The target was a cysteine-rich CPCC domain-containing protein from Bacillota: MKKYRCLCCGNLTLATRAEYDICPVCFWEDDAYLMLDGDEMRFLYYEQKPLPEDLLNLHSGANHGLTLKEGQQNYKAFGACEKEMIPHVRKPKPFEKS

The starting antibody Fv, with heavy chain (HC) and light chain (LC) each numbered sequentially, was: VH: QVQLQESGPGLVKPSETLSLTCTVSGFSIGDYYWHWVRQAPGKGLEWLGVIFPSGSTAYNTPFTSRLTISVDTSKNQFSLKLSSVTAADTAVYYCARFRGRAYDHWGQGTLVTVSS VL: EIVLTQSPDFQSVTPKEKVTITCRASQSVGTSLHWYQQKPDQSPKLLIKHASILESGIPSRFSGSGSGTDFTLTINSLEAEDAATYYCQQPSISGTTFGQGTKLEIK

A model of the two together, with the target as the first chain:
Amino acid sequence: MKKYRCLCCGNLTLATRAEYDICPVCFWEDDAYLMLDGDEMRFLYYEQKPLPEDLLNLHSGANHGLTLKEGQQNYKAFGACEKEMIPHVRKPKPFEKS
Amino acid sequence: QVQLQESGPGLVKPSETLSLTCTVSGFSIGDYYWHWVRQAPGKGLEWLGVIFPSGSTAYNTPFTSRLTISVDTSKNQFSLKLSSVTAADTAVYYCARFRGRAYDHWGQGTLVTVSS
Amino acid sequence: EIVLTQSPDFQSVTPKEKVTITCRASQSVGTSLHWYQQKPDQSPKLLIKHASILESGIPSRFSGSGSGTDFTLTINSLEAEDAATYYCQQPSISGTTFGQGTKLEIK
Repeated sequence: MKKYRCLCCGNLTLATRAEYDICPVCFWEDDAYLMLDGDEMRFLYYEQKPLPEDLLNLHSGANHGLTLKEGQQNYKAFGACEKEMIPHVRKPKPFEKS
Repeated sequence: QVQLQESGPGLVKPSETLSLTCTVSGFSIGDYYWHWVRQAPGKGLEWLGVIFPSGSTAYNTPFTSRLTISVDTSKNQFSLKLSSVTAADTAVYYCARFRGRAYDHWGQGTLVTVSS
Repeated sequence: EIVLTQSPDFQSVTPKEKVTITCRASQSVGTSLHWYQQKPDQSPKLLIKHASILESGIPSRFSGSGSGTDFTLTINSLEAEDAATYYCQQPSISGTTFGQGTKLEIK
């Protein structure tokens, strides 16, 4: 089954794109607002390129007003997009890292 | 298709442990968030707790001393144990998948009656 | 804890009528509020997610609006099959709360 990369942690953990799935590794919610501009999919950079700065700075209502940049910084700092979720995240599985 | 089915005894004596199992088909249980919700007869919905993909749990405050939620990934099941039950624990018990912060799939529910 | 208060608790309605149900949160929940329909002796069914997004397979006569603390579910031209109890829900990472419910009956 196809998996999609979480924009916050970069792992292939999501069952769908832009359908508000919550990543089990970092708890970032895949907010449709960040992924779509009207009916058009925004361009996304994954592990190989920086994401566009305008995408990184959009505030996600689904993630309590965090920007994607803030979520990524939080993940790097303490392993989750929000401190409250630290006890509930898990490490990525080997097949999720590719 | 994702399908959830609650199973367990429908009658439990006061002071004993209520035990239910939710069997999940259609997806791997380890990839999602699984909740228990109950509804006393004629009353509203009451959240009990969640088990995360990590295996950690969170419980609604009134139940923290009596509630255990666990998972068996080999059987694709998760379970509820509620100890020291009273008549106030009589309810329909639902298991549900939590996705996108909403419950998009529910079991059909099972009535558990606490009575002597 | 976030308390959700629905209004009204009960409403007797006529088919084809426009029906509005409200949900008020005790503190801001952004757009993280969902609506469920529960018919007698059935499981709840997700109607609307994230305040305004209609779940797949739900009739277009249902709509939702609101953000922050004040939310509305609207049934535009009620049908007899819409007689049910409706619940709002706010999710929290470590829990969830439901409104007390709004029961709709057909006159």

All structures and effects on binding were computed predictions, not measurements.

The first variant combined HC S54->V and HC S56->Y in CDR-H2, and predicted binding was much weaker. The serines had hydrogen-bonded to the backbone of target H88 and P87, respectively, whereas the variant could not be placed reliably. Larger side chains may have prevented so close an approach to the backbone.

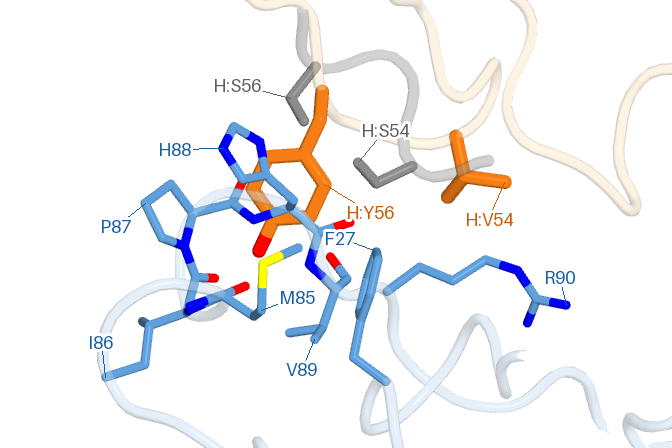
HC S54->V and HC S56->Y are overlaid on the parent's pose near target P87, H88 and R90, with old side chains gray, new ones orange and target residues blue. Here and below, any dashes link polar atoms that lie close in one sampled model; some don't hold up in repeat predictions, and the text doesn't count them.

With HC G55->E in CDR-H2 and LC S92->N in CDR-L3, computed binding went up. Neither position made a persistent contact before or after, and HC Y33 and HC F52 lost their packing against target F27, so the contacts did not explain the gain. This variant became the parent.

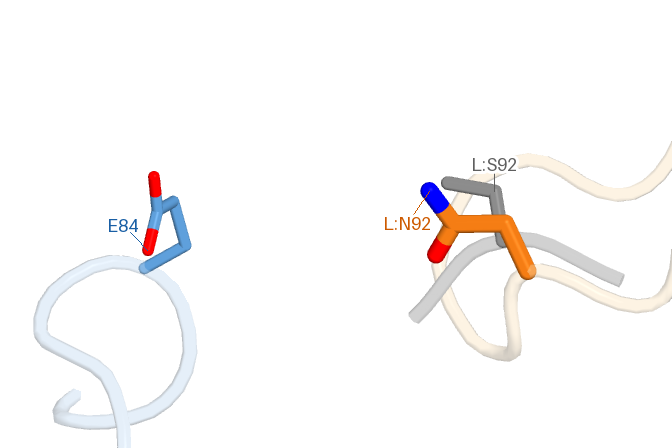
LC S92->N is shown with target E84.

HC F52->L, in CDR-H2, was predicted to be severely damaging. The phenylalanine had rested against target M85 and H88, and with leucine no dependable binding mode emerged. Hydrophobic character alone was apparently insufficient here.

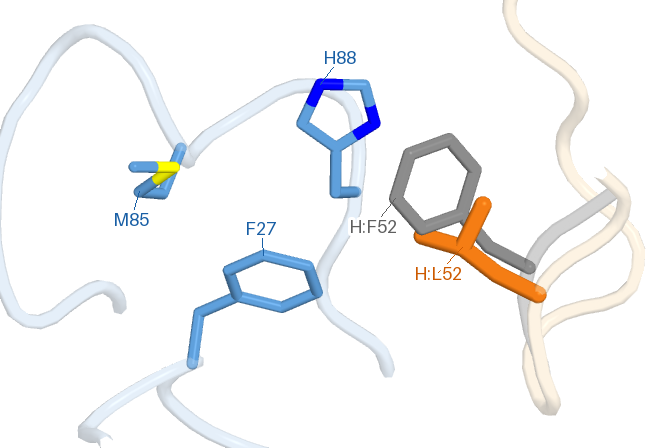
HC F52->L is shown with target F27, M85 and H88.

Pairing HC Y33->I in CDR-H1 with HC F52->K greatly reduced predicted binding. The tyrosine had packed against target I22 and hydrogen-bonded to its backbone, a bond that an isoleucine side chain cannot make. Lysine brought a charge to the position facing target M85 and H88. The variant's placement was uncertain, and either mutation could have been responsible.

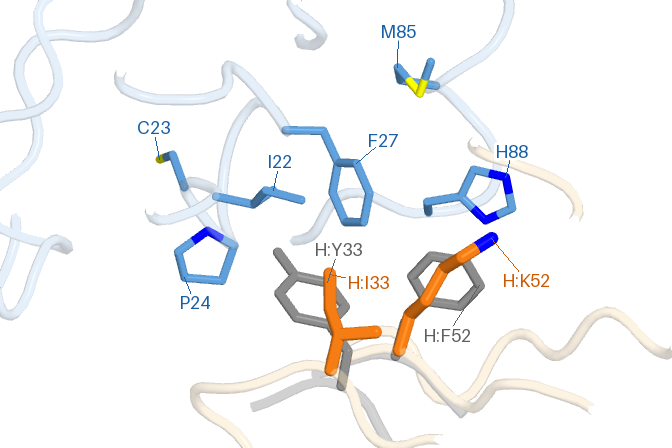
HC Y33->I and HC F52->K appear with target I22, F27, M85 and H88.

The modelled interface deteriorated with HC F52->Y. The ring still lay against target M85 and H88, but other contacts shifted. HC Y33 lost its hydrogen bond to target I22 while gaining contact with target F27, and HC G100 formed a backbone hydrogen bond with target Y20. Accommodating the added hydroxyl may have cost more than these contacts returned.

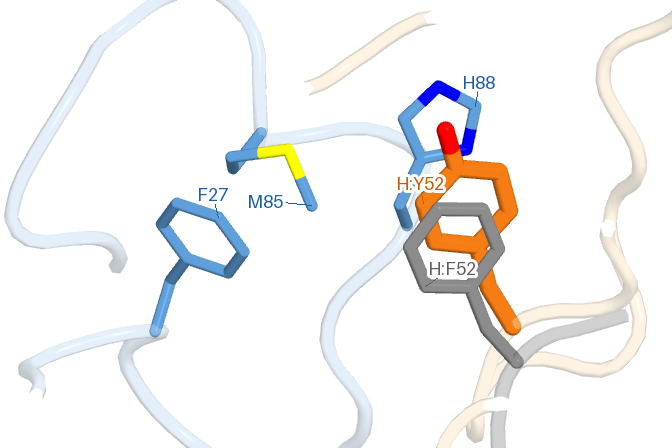
HC F52->Y is drawn with target F27, M85 and H88.

HC Y32->Q in CDR-H1 and LC S94->F in CDR-L3 together improved predicted binding. In the parent, neither position had engaged the target consistently. HC Q32 still did not, but LC F94 packed against target E84, M85 and H88. HC Y33 and HC F52 regained target F27, and the latter gave up target M85. Burial of the new ring was the likelier source of the gain, although neither mutation was tested alone. Both were carried forward.

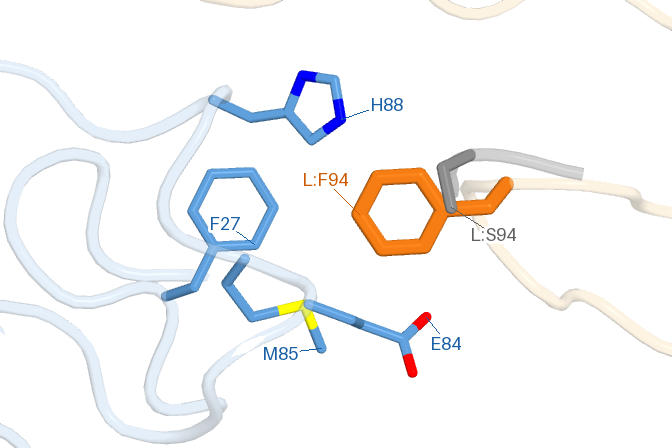
LC S94->F is shown with target F27, E84, M85 and H88.

Predicted binding was essentially unchanged by HC F52->T combined with HC R101->D in CDR-H3. Threonine kept the contact with target F27 but not H88, and LC F94 replaced LC I93 against target F27. Aspartate still touched target Y20, but put a negative charge near target E29, the arginine's former salt-bridge partner. Neither the HC F52 ring nor that bridge was thus indispensable in this combination, perhaps because LC F94 now covered some of the same surface as HC F52. The parent was retained.

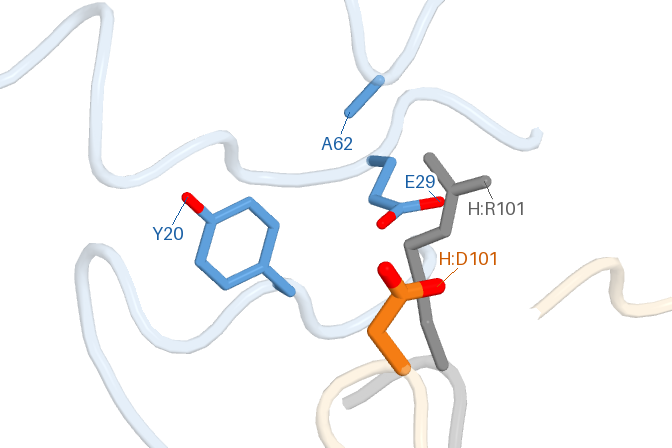
HC R101->D appears with target Y20, E29 and A62.

Computed binding went down sharply with HC S54->M. Methionine reached target R90 but gave up the serine's hydrogen bond to the backbone of target H88. Packing of HC P53 against target P24 and of HC S56 against target H88 also disappeared, suggesting that the longer side chain displaced the loop.

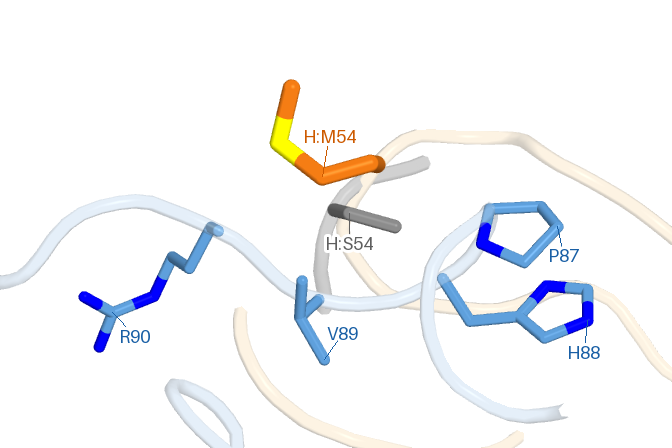
HC S54->M is shown with target P87, H88, V89 and R90.

In the same loop, HC P53->V gave weaker predicted binding. Valine kept the proline's contact with target P24 and added V89. However, the hydrogen bond from HC S54 moved from the backbone of target H88 to that of P87, and HC Y33 lost its bond to target I22. Proline's rigidity probably helped to align these bonds.

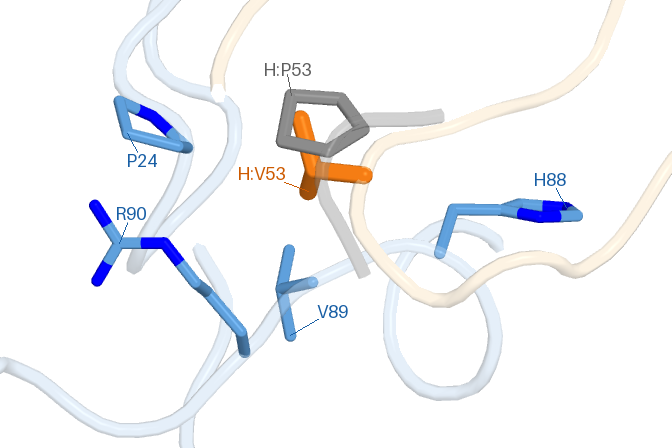
HC P53->V is drawn with target P24, H88 and V89.

A variant carrying HC S56->F and, in CDR-L2, LC H50->M showed reduced predicted binding. Phenylalanine lay against target H88 without the serine's hydrogen bonds to that residue and the P87 backbone. Methionine lost the histidine's contact with target Y20. Either loss could have mattered, and new contacts elsewhere, including a salt bridge from HC D31 to target K3, did not compensate.

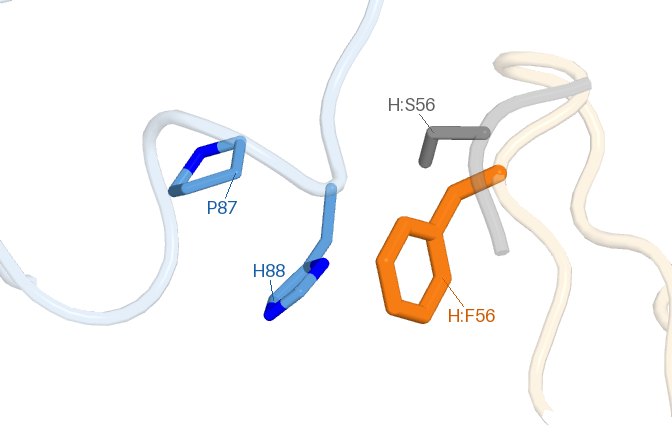
HC S56->F is shown with target P87 and H88.

The modelled interface deteriorated greatly with HC S54->D and HC R101->G, and no reliable complex was obtained. Aspartate cannot ordinarily donate a hydrogen bond, so it may have been a poor partner for the backbone of target H88. Glycine removed the side chain that had met target Y20 and E29. The two effects could not be separated.

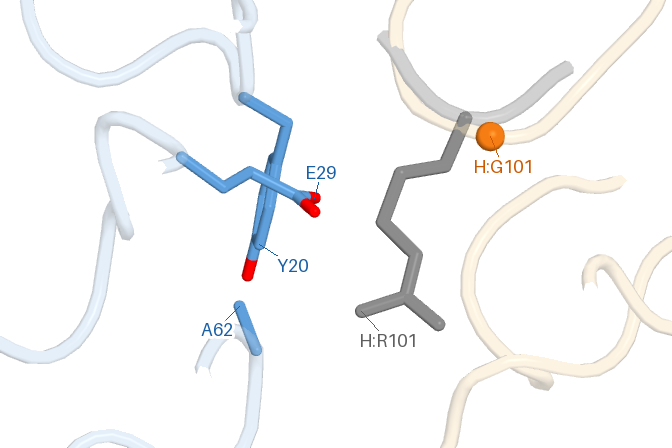
HC R101->G is overlaid on the parent's pose with target Y20, E29 and A62.

HC D31->I in CDR-H1, together with HC R101->K, was predicted to be highly damaging. Lysine preserved the packing against target Y20 and the salt bridge to E29. Isoleucine, by contrast, only grazed target K3, whereas the aspartate had formed salt bridges with target R90 and K93. This pointed to the lost acidic group as the main cause, without proving it.

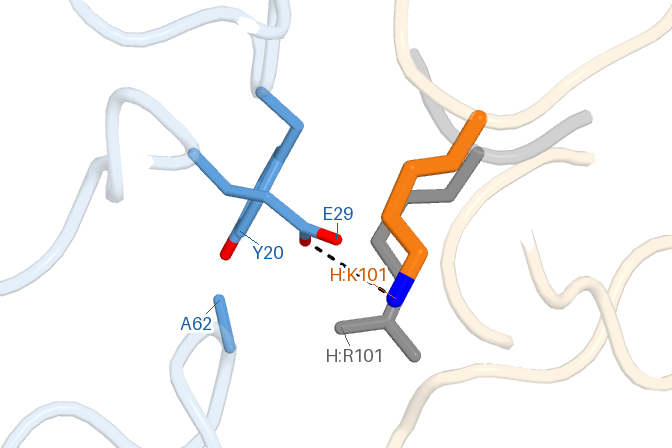
HC R101->K appears with target Y20, E29 and A62.

Predicted binding was far weaker with HC R101->V and LC H50->L. Both new side chains still met target Y20, and CDR-H3 gained contacts with target Y20 and I22, but the salt bridge to target E29 was gone. Because the HC R101->D variant had tolerated losing that bridge, this was an incomplete explanation. Aliphatic groups may have suited this partly polar patch poorly.

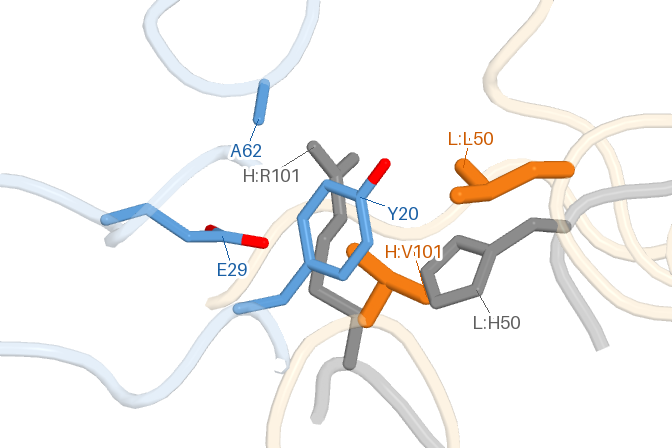
HC R101->V and LC H50->L are shown with target Y20, E29 and A62.

When HC Y33->H was paired with HC S54->T, computed binding went down. Histidine stayed against target I22 and F27, and threonine packed against target H88, V89 and R90. Each position nevertheless lost its hydrogen bond to the target backbone, for which packing seemed an inadequate substitute.

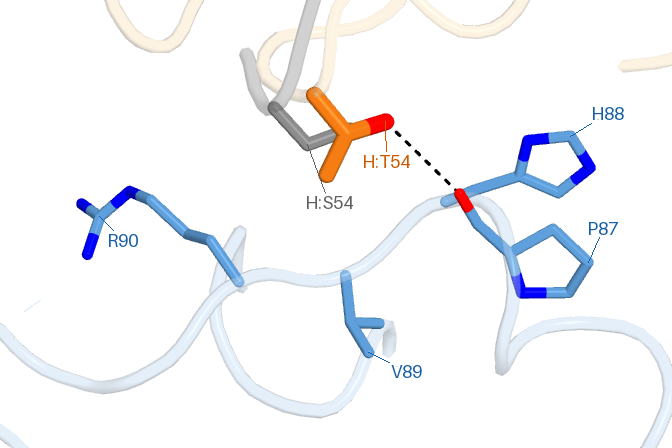
HC S54->T is drawn with target H88, V89 and R90.

HC S56->R on its own reduced predicted binding drastically. The serine had hydrogen-bonded to target H88 and the P87 backbone, while the variant had no well-defined position on the target. Arginine can also donate hydrogen bonds, but was probably too long for this site.

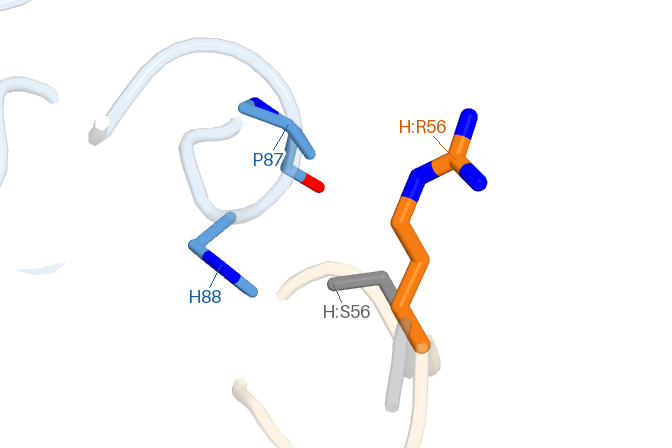
HC S56->R is shown with target P87 and H88.

HC F98->Y, in CDR-H3, was predicted to be advantageous. Either ring made only glancing contact with target I22, so the effect appeared indirect. HC S54 gained packing against target H88 and V89, and LC F94 picked up target F27 as HC Y33 released it. This variant became the parent.

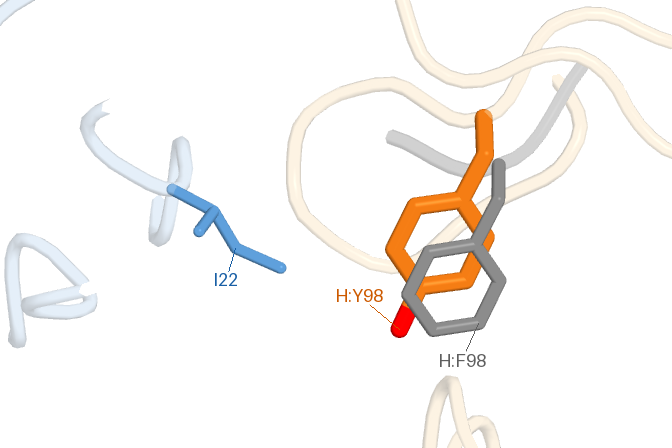
HC F98->Y appears with target I22.

In CDR-H1, HC F27->D was predicted to be tolerated, with no clear change in binding. Neither side chain made lasting contact with the target, which probably explained why so different a residue mattered so little. The mutation was not kept.

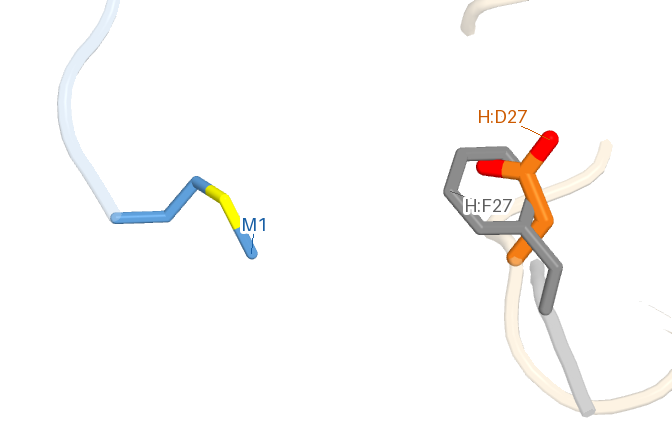
HC F27->D is shown with target M1.

Combining HC G100->P in CDR-H3 with LC F94->Y sent computed binding steeply down. Proline, which lacks an amide hydrogen, packed against target E19 and Y20 in place of the glycine's backbone hydrogen bond to D21. Tyrosine touched target E84 and M85, losing the phenylalanine's contacts with target F27 and H88. Either change could have unsettled the interface.

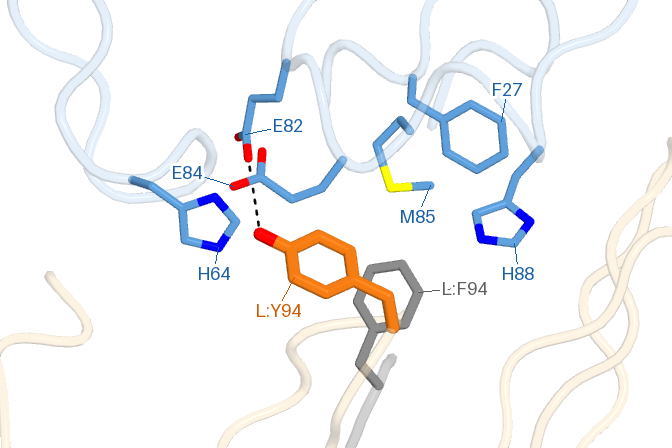
LC F94->Y is drawn with target F27, E84, M85 and H88.

The best design carried HC Y32->Q, HC G55->E, HC F98->Y, LC S92->N and LC S94->F. Its predicted binding was much stronger than that of the starting Fv, and its interface was modelled with moderate confidence. Its sequence was: VH: QVQLQESGPGLVKPSETLSLTCTVSGFSIGDQYWHWVRQAPGKGLEWLGVIFPSESTAYNTPFTSRLTISVDTSKNQFSLKLSSVTAADTAVYYCARYRGRAYDHWGQGTLVTVSS VL: EIVLTQSPDFQSVTPKEKVTITCRASQSVGTSLHWYQQKPDQSPKLLIKHASILESGIPSRFSGSGSGTDFTLTINSLEAEDAATYYCQQPNIFGTTFGQGTKLEIK

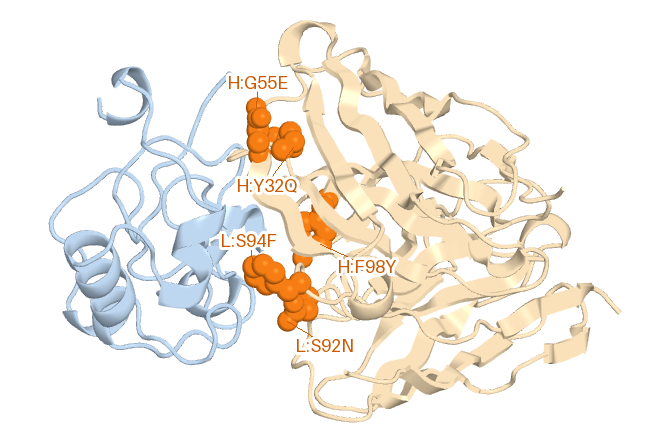
The whole final complex is shown with the target pale blue, the binder pale orange and the side chains that differ from the start as orange spheres.

Overall, the predictions favored small hydrogen-bonding side chains, HC S54 and HC S56, against target P87 and H88, with HC P53 resting on target P24. They also favored an aromatic LC F94 over target F27, M85 and H88, an acidic HC D31 near target R90 and K93, HC Y33 bonded to the backbone of target I22, HC G100 beside target D21 and LC H50 against target Y20, although these preferences were inferred from paired mutations. Tyrosine was preferred to phenylalanine at HC position 98. HC R99 formed a salt bridge with target D21 but was never varied. HC F52 and HC R101 remained in the interface, yet could be replaced together by threonine and aspartate in a parent containing LC F94. The changes that the predictions most clearly disfavored were bulky residues at HC positions 54 and 56, valine at HC position 53 and, at least without LC F94, leucine or tyrosine at HC position 52.